Computed mutations of a nanobody against a bacterial UPF0033 domain-containing protein

The target is a UPF0033 domain-containing protein from Bacteria, and the binder is a nanobody, a single antibody domain of 119 residues. Residues are numbered sequentially along each chain as shown. Structures and outcomes alike come from computation; nothing here has been measured in a laboratory.

Target sequence: MSSQVIEIDCRGLLCPEPVIRVRKVLEQIEKGTVVAFVDAGAPKENVSRMAKSMGYYVEIEQIEDGFKITIKK

Starting nanobody sequence: QVQLVESGGGLVQAGGSLRLSCAASGSDVEKYDDGWYRQAPGKQRELVATIDGGGKTKYADSVKGRFTISRDNAKNTVYLQMNSLKPEDTAVYYCRHEEKLGYVRITYWGQGTQVTVSS

Backbone model:
């Protein structure tokens, strides 16, 4: 089975939208990688904690206009 | 669940042709934006061709006149016809599908298909 990368651009969204949108995608896939983009520290921490609680590994990279959050199992 | 399956890659001699296919499920290619990107070893992924929901196409200058992106809405599939292939076209080709849902954009990438053009 092929692995897939899904990118979700949540920059510009107000709380709690980044967590809600990323969670919905994670609930719909069994495998692959989800990359979320957020523009502030609070959504970065909240998305990371939610993904970890669902059993995913999380890597965070600071980028020019926010954070790139890579989520995979 | 959105899935993209690329096919049609392979080894071809310079001057030859290949047709790549990207079969989508879980989202309509007719409705949203699709494209082909490529990544050669040691280089960043670059745009090759796009087709928007209205059927408007755009191409990288390096492929203009040689490559054609098209779509078959009944098969929910996007194609890249590659003619007059050159060794510099050697790369992994990725299908990209982008949904715009309100203010959020969700981009799906396929696994990629290898295209190798020998001299």
């Amino acid at each position: 089975m092929s692995s897939q990368v899904i990118e979700i651009d949540c920059r510009g969204l107000l709380c709690p939208e980044p967590v809600i949108r990323v969670r919905k995608v994670l609930e719909q896939i069994e495998k692959g990688t989800v990359v979320a983009f957020v523009d502030a520290g609070a959504p970065k921490e909240n998305v990371s904690r939610m993904a970890k609680s669902m059993g995913y590994y999380v890597e965070i990279e600071q980028i020019e206009d926010g954070f790139k959050i890579t989520i995979k199992k | 669940q959105v899935q993209l399956v690329e096919s049609g890659g392979g080894l071809v001699q310079a001057g030859g042709s290949l047709r790549l296919s990207c079969a989508a499920s879980g989202s309509d290619v007719e409705k949203y934006d699709d494209g082909w990107y490529r990544q050669a070893p040691g280089k960043q992924r670059e745009l090759v061709a796009t087709i928007d929901g209205g059927g408007k196409t755009k191409y990288a200058d390096s492929v203009k006149g040689r490559f054609t992106i098209s779509r078959d809405n009944a098969k929910n599939t996007v194609y890249l016809q590659m003619n007059s292939l050159k060794p510099e076209d050697t790369a992994v080709y990725y299908c990209r599908h982008e949904e715009k849902l309100g203010y959020v954009r969700i981009t799906y990438w396929g696994q990629g298909t290898q295209v190798t053009v020998s001299s």

In its modelled pose, the starting design meets the target mainly through CDR3, the longest of its three variable loops. Part of this loop runs alongside the target strand from Gln4 to Asp9. Backbone-to-backbone hydrogen bonds join binder Arg105 to target Asp9, binder Thr107 to target Glu7, and binder Trp109 to target Val5, so the loop behaves like an extra strand beside the target's own. Side chains add to this: binder Arg105 forms a salt bridge with target Asp9, though it also lies near the like-charged target Arg11. Binder Ile106 rests against target Ile8, binder Tyr108 against target Ile6, and binder Val104 against target Leu13 and Arg21. Framework residues close the edge, with the backbone of binder Val2 hydrogen-bonded to target Gln4 and binder Gln111 lying against target Ser2 and Ser3. Each round below mutates the working design, meaning the best design so far.

Round 1. Four CDR3 mutations are made together: Leu101Glu, Tyr103Asp, Arg105Tyr and Thr107Gly. The set is neither favored nor disfavored by the calculation, and the working design stays as it is. Leu101 and Tyr103 had only light contact with target Arg21 and Leu13, respectively. Their acidic replacements form salt bridges, Glu101 with target Lys24 and Asp103 with target Arg21, and binder Arg96 gains one with target Glu7. Against that, Tyr105 keeps the backbone pairing with target Asp9 but loses the salt bridge, and binder Ile106 loses its packing against target Ile8. The gains and losses may offset one another.

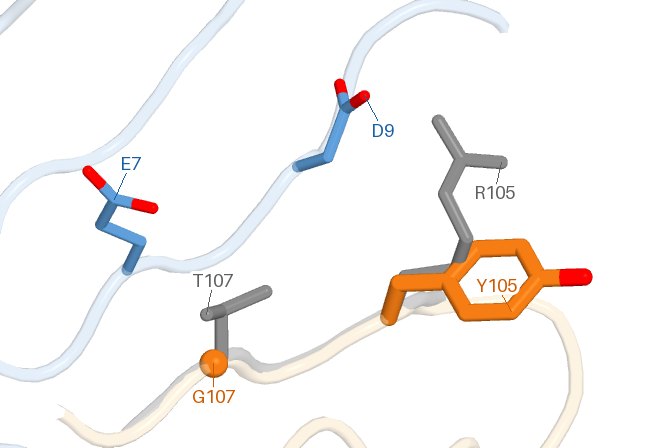
Close-up of Arg105Tyr and Thr107Gly with target Glu7 and Asp9; the old side chains are gray, the new ones orange and the target's residues blue. These views use one predicted model apiece and draw its polar contacts as dashes; the text follows the consensus of the predictions, so the two can differ.

Round 2. The mutations are Asp33Gly in CDR1, Gly53Ser in CDR2, and Tyr103Ile and Thr107Ser in CDR3. The calculation places this design level with the working design, which is retained. Positions 33 and 53 have no lasting contact with the target before or after. Ile103 rests more firmly against target Gly12 and Leu13 than Tyr103 did, while Ser107 keeps the backbone pairing with target Glu7. The added nonpolar contact brings no visible benefit in this combination.

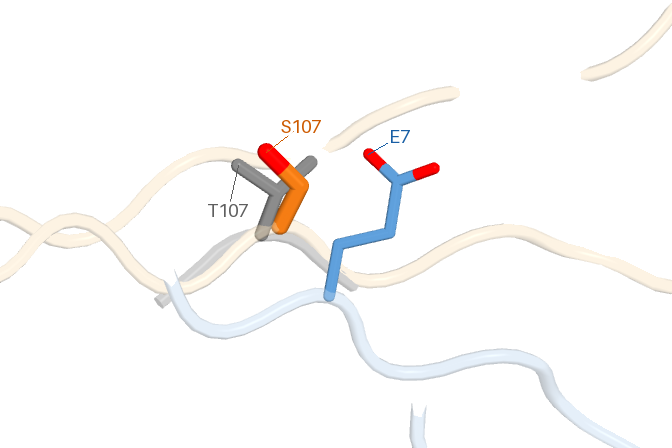
Close-up of Thr107Ser with target Glu7.

Round 3. Four CDR3 positions change: Tyr103Arg, Val104Leu, Thr107Asn and Tyr108Lys. Again the set is neither favored nor disfavored by the calculation, so nothing is carried forward. Leu104 covers the same target residues as Val104, Leu13 and Arg21, and Lys108 still lies along target Ile6. Arg103 now rests on target Gly12, and Asn107 adds side-chain contact with target Glu7 while keeping its backbone bond. Binder Ile106, however, loses its contact with target Ile8. A balance of small gains and one nonpolar loss would fit the result, but the four effects cannot be separated.

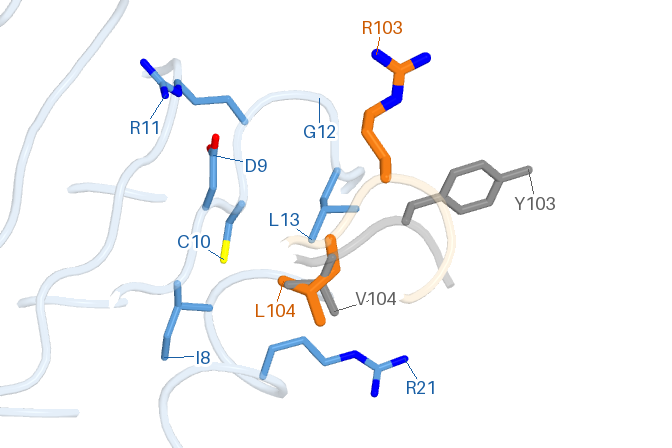
Close-up of Val104Leu and Tyr103Arg with target Ile8, Asp9, Cys10, Arg11, Gly12, Leu13 and Arg21.

Round 4. A single CDR3 mutation, Tyr103Pro, is tested. It is plainly favored by the calculation and becomes part of the working design. Tyr103 made only slight contact with target Leu13, whereas Pro103 lies against both target Leu13 and target Arg21. Proline is compact, nonpolar and rigid, which probably suits a position beside a leucine.

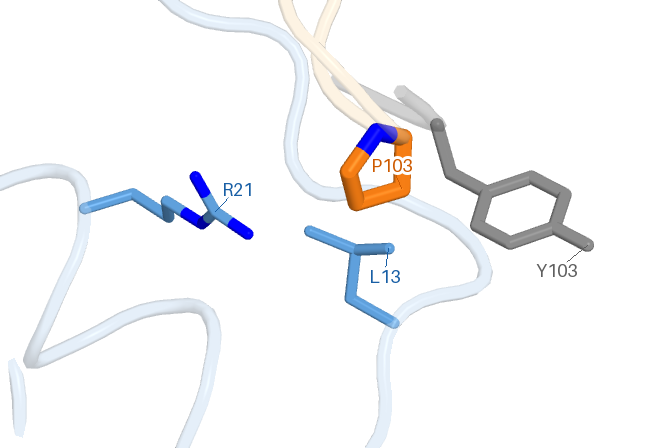
Close-up of Tyr103Pro with target Leu13 and Arg21.

Round 5. Leu101Asp is made alone, two residues before the new proline in CDR3. The calculation plainly favors it, and it is carried forward. Leu101 only grazed target Arg21; Asp101 forms salt bridges with target Arg21 and Lys24, and its backbone hydrogen-bonds to Arg21. Pro103 gives up its contact with Arg21 in exchange. The likely reason is charge: an acidic side chain suits a basic patch better than a nonpolar one does.

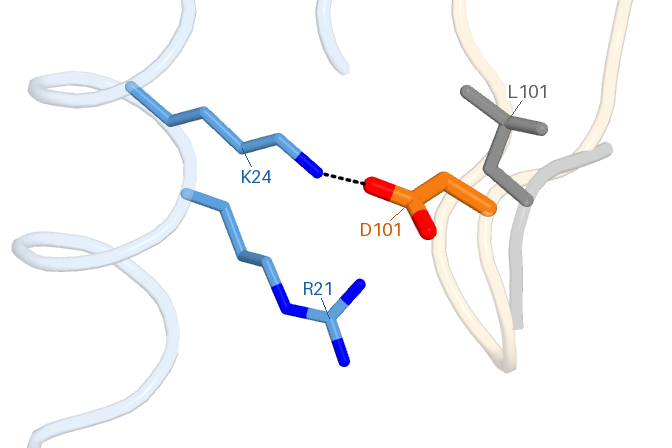
Close-up of Leu101Asp with target Arg21 and Lys24.

Round 6. Lys31Tyr and Asp33Gly in CDR1 are combined with Lys100Arg and Thr107Ala in CDR3. The combination is favored by the calculation, and all four mutations enter the working design. Positions 31, 33 and 100 show no lasting contact with the target in either version, and Ala107 preserves the backbone pairing with target Glu7. The new contacts arise elsewhere: binder Gln1 hydrogen-bonds to target Gln4, and binder Arg96 forms a salt bridge with target Glu7. That opposite-charge pair may contribute, but no single mutation can be credited.

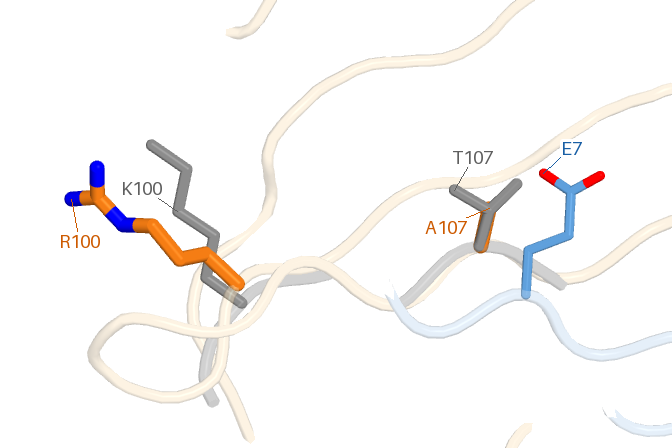
Close-up of Thr107Ala and Lys100Arg with target Glu7.

Round 7. Gly54Tyr places a large aromatic side chain in CDR2. The calculation neither favors nor disfavors it, and the working design keeps Gly54. Neither residue has a lasting contact with the target, which fits the absence of any effect.

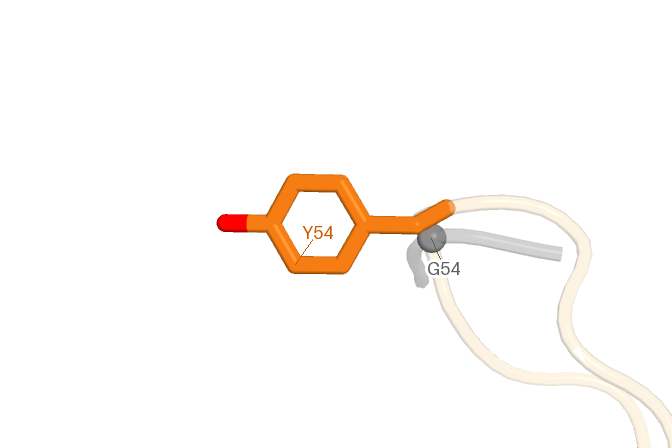
Close-up of Gly54Tyr, with no target residue near enough to be drawn.

Round 8. Val29Gly and Glu30Ile in CDR1 are joined by Glu98Arg and Ile106Phe in CDR3. The set is favored by the calculation, and all four mutations are carried forward. Positions 29, 30 and 98 stay clear of the target. By this stage Ile106 had only faint contact with target Ile6, Glu7 and Ile8, and Phe106 settles firmly against Ile8. Binder Arg105 and Ala107 also gain contact with target Asp9 and Glu7, respectively. A larger nonpolar side chain at 106 may be part of the reason, although the four mutations arrive together.

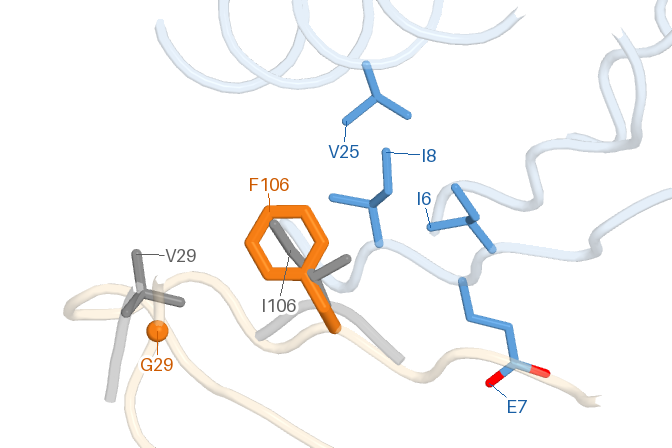
Close-up of Ile106Phe and Val29Gly with target Ile6, Glu7, Ile8 and Val25.

Round 9. Phe106Asn tests the same CDR3 position alone. It is strongly disfavored by the calculation, so Phe106 remains. The firm contact between Phe106 and target Ile8 shrinks to a light touch on target Glu7 and Ile8. Asparagine is smaller and polar, and probably a poor replacement for an aromatic ring beside isoleucine.

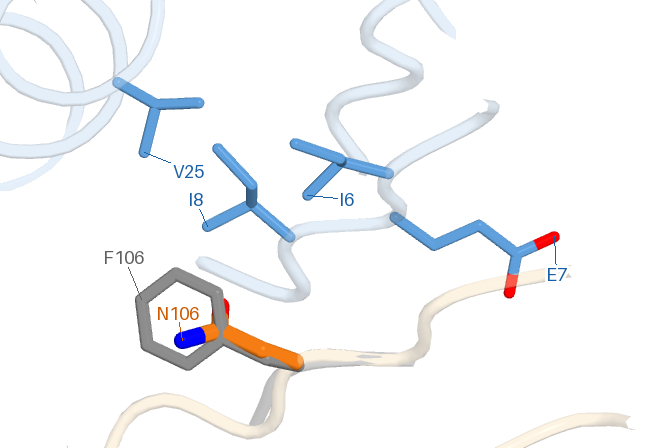
Close-up of Phe106Asn with target Ile6, Glu7, Ile8 and Val25.

Round 10. Arg105Ser shortens the CDR3 side chain facing target Asp9. The mutation is disfavored by the calculation, and Arg105 is kept. Ser105 retains the backbone pairing with Asp9, but the salt bridge and the side-chain packing on Asp9 both disappear. Serine carries no charge to pair with the aspartate, which likely accounts for the predicted loss.

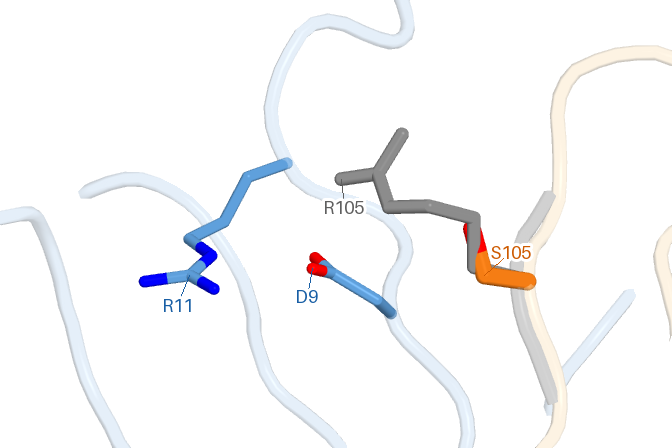
Close-up of Arg105Ser with target Asp9 and Arg11.

Round 11. Val104Tyr puts a much larger side chain into CDR3 where it meets target Arg21. The calculation strongly disfavors this mutation, and Val104 stays. The contact list alone would suggest otherwise: Tyr104 lies against target Leu13, Glu17 and Arg21, its side chain hydrogen-bonds to Glu17, including the backbone there, and binder Phe106 gains contact with target Ile6. The contacts therefore do not explain the result; the extra bulk may carry a cost that they do not show.

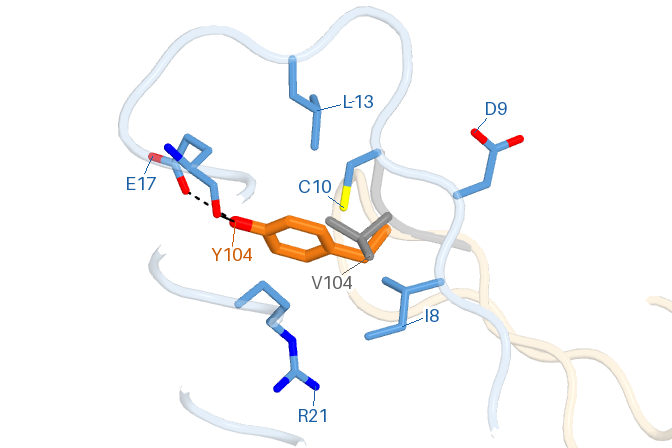
Close-up of Val104Tyr with target Ile8, Asp9, Cys10, Leu13, Glu17 and Arg21.

Round 12. Phe106Tyr adds a hydroxyl group to the aromatic ring at position 106. This mutation is neither favored nor disfavored by the calculation, and the working design retains Phe106. Both side chains rest against target Ile8. Keeping the aromatic ring appears to be enough here, with the added polar group making little difference.

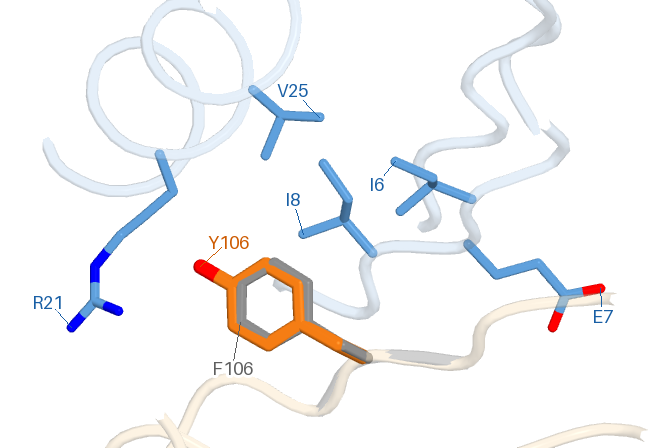
Close-up of Phe106Tyr with target Ile6, Glu7, Ile8, Arg21 and Val25.

Round 13. Ala107Ser is a small change in the part of CDR3 paired with the target strand. The calculation sees no meaningful difference, and Ala107 remains. The residue keeps both its backbone pairing and its packing with target Glu7. Since the two side chains are similar in size and the contacts are unchanged, a level result is unsurprising.

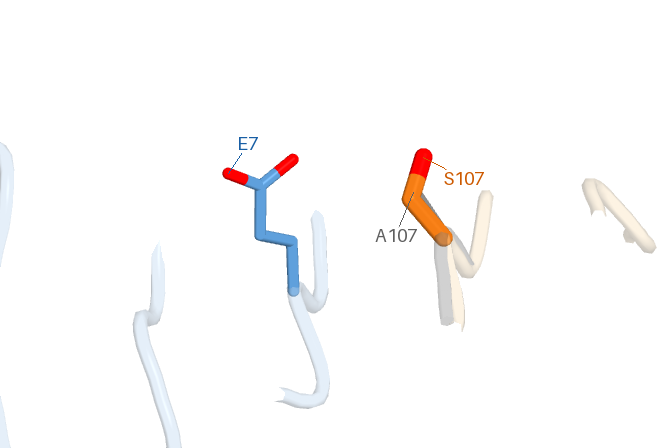
Close-up of Ala107Ser with target Glu7.

Round 14. Val104Phe returns to position 104 with an aromatic side chain that lacks a hydroxyl group. It is disfavored by the calculation, and Val104 is retained. Here too contacts increase: Phe104 reaches target Cys10, Leu13, Glu17 and Arg21, while binder Phe106 touches target Ile6, Arg21 and Val25 as well. The added contacts leave the outcome unexplained, though a penalty for aromatic bulk at 104 remains a reasonable inference.

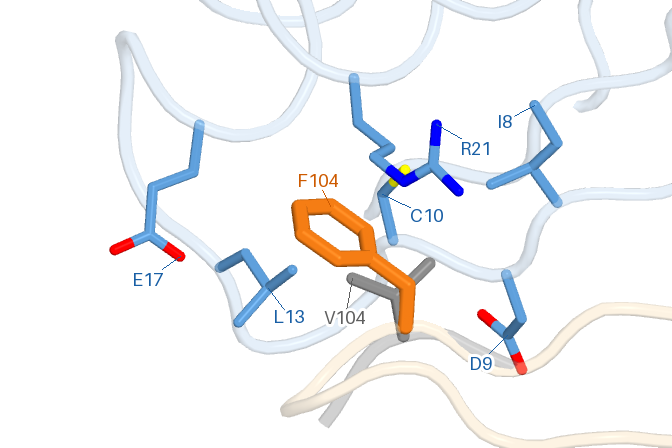
Close-up of Val104Phe with target Ile8, Asp9, Cys10, Leu13, Glu17 and Arg21.

Round 15. Four CDR3 residues change together: Arg96Trp, Arg105Gly, Phe106Gly and Ala107Lys. The set is strongly disfavored by the calculation, and none of it is kept. The model finds no placement it trusts for this variant, so its new contacts cannot be described. In the working design, these positions supply salt bridges from Arg96 to target Glu7 and from Arg105 to target Asp9, packing of Phe106 on target Ile8, and backbone pairing of Ala107 with target Glu7. Removing two charged partners and an aromatic side chain at once plausibly weakens the predicted interface, but the shares cannot be divided.

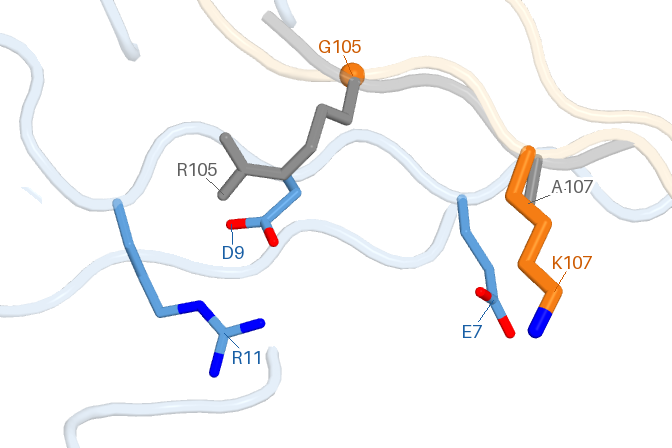
Close-up of Ala107Lys and Arg105Gly laid onto the earlier design's pose, with target Glu7, Asp9 and Arg11.

Round 16. Tyr32Leu in CDR1, Gly53Ser and Lys56Arg in CDR2, and Ala107Ser in CDR3 are combined. The calculation strongly disfavors the combination, and the working design is unchanged. Positions 32, 53 and 56 have no lasting target contact in either version. Ser107 keeps its backbone bond to target Glu7 but loses its packing there, and binder Arg96 loses its salt bridge with the same residue. The lost charge pair may matter, yet it hardly accounts for so large a drop. Ala107Ser alone was neutral in round 13, so the cause probably lies in the other mutations or in the combination.

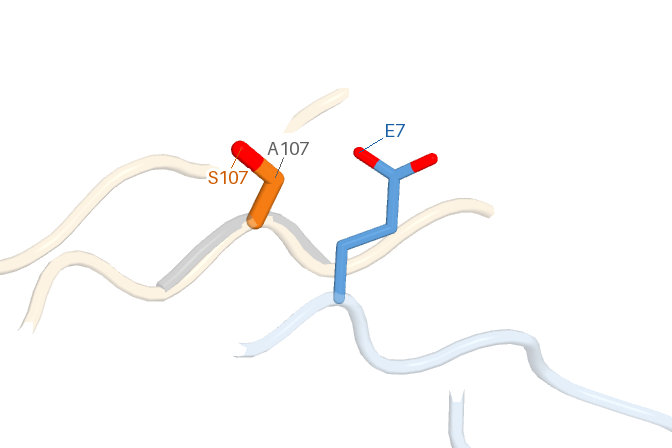
Close-up of Ala107Ser with target Glu7.

Round 17. Arg105Ile replaces the charged CDR3 side chain with a nonpolar one. It is disfavored by the calculation, and Arg105 stays. As with serine, the backbone pairing with target Asp9 survives while the salt bridge and side-chain packing vanish. A nonpolar side chain cannot answer the aspartate's charge, which is the likely reason.

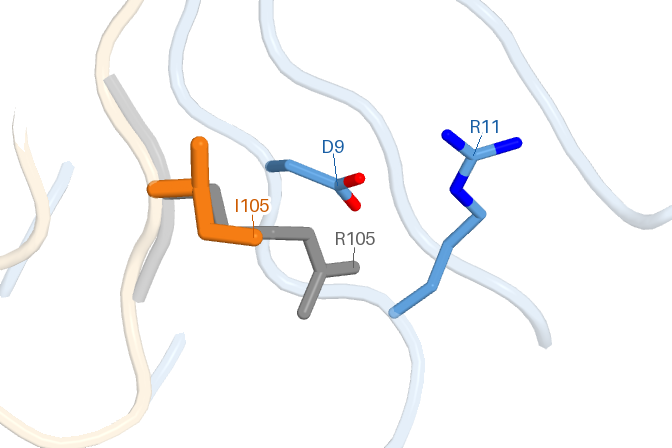
Close-up of Arg105Ile with target Asp9 and Arg11.

The best design overall is therefore the one reached in round 8, and the calculation strongly favors it over the starting design. It carries ten mutations: Val29Gly, Glu30Ile, Lys31Tyr, Asp33Gly, Glu98Arg, Lys100Arg, Leu101Asp, Tyr103Pro, Ile106Phe and Thr107Ala. Its interface is predicted with confidence, but whether it binds in reality is unknown.

Final nanobody sequence: QVQLVESGGGLVQAGGSLRLSCAASGSDGIYYGDGWYRQAPGKQRELVATIDGGGKTKYADSVKGRFTISRDNAKNTVYLQMNSLKPEDTAVYYCRHRERDGPVRFAYWGQGTQVTVSS

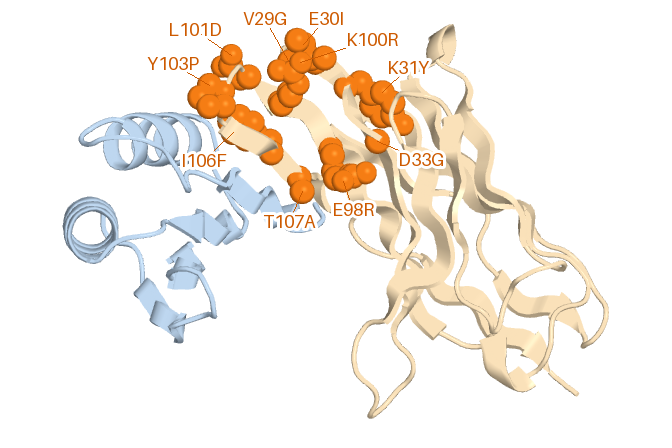
The whole final complex, with the target pale blue, the binder pale orange and the side chains that differ from the start shown as orange spheres.

What this target wants, as far as the predictions show, is a CDR3 strand laid along its edge from Val5 to Asp9, with suitable side chains on either side. Binder position 105 should be arginine, to pair with target Asp9: serine and isoleucine are each disfavored alone, even though the backbone bond persists. Position 106 favors an aromatic side chain against target Ile8; phenylalanine and tyrosine are equivalent, and asparagine is strongly disfavored. Position 101 favors aspartate, facing target Arg21 and Lys24, and position 103 favors proline beside target Leu13.

Position 104 is best left as valine. Phenylalanine and tyrosine are disfavored there despite making more contacts, a reminder that a longer contact list does not guarantee a better prediction. Position 107 works mainly through its backbone bond to target Glu7, and alanine and serine serve equally well. Arginine at 96 may help through its salt bridge with Glu7, but no mutation tests it alone. The CDR1 mutations, and those at 98 and 100, came only in favored groups, so their individual value remains open. The predictions favor preserving the strand pairing, matching the target's charges and keeping an aromatic ring over Ile8, while avoiding aromatic bulk at 104 and the loss of charge at 105.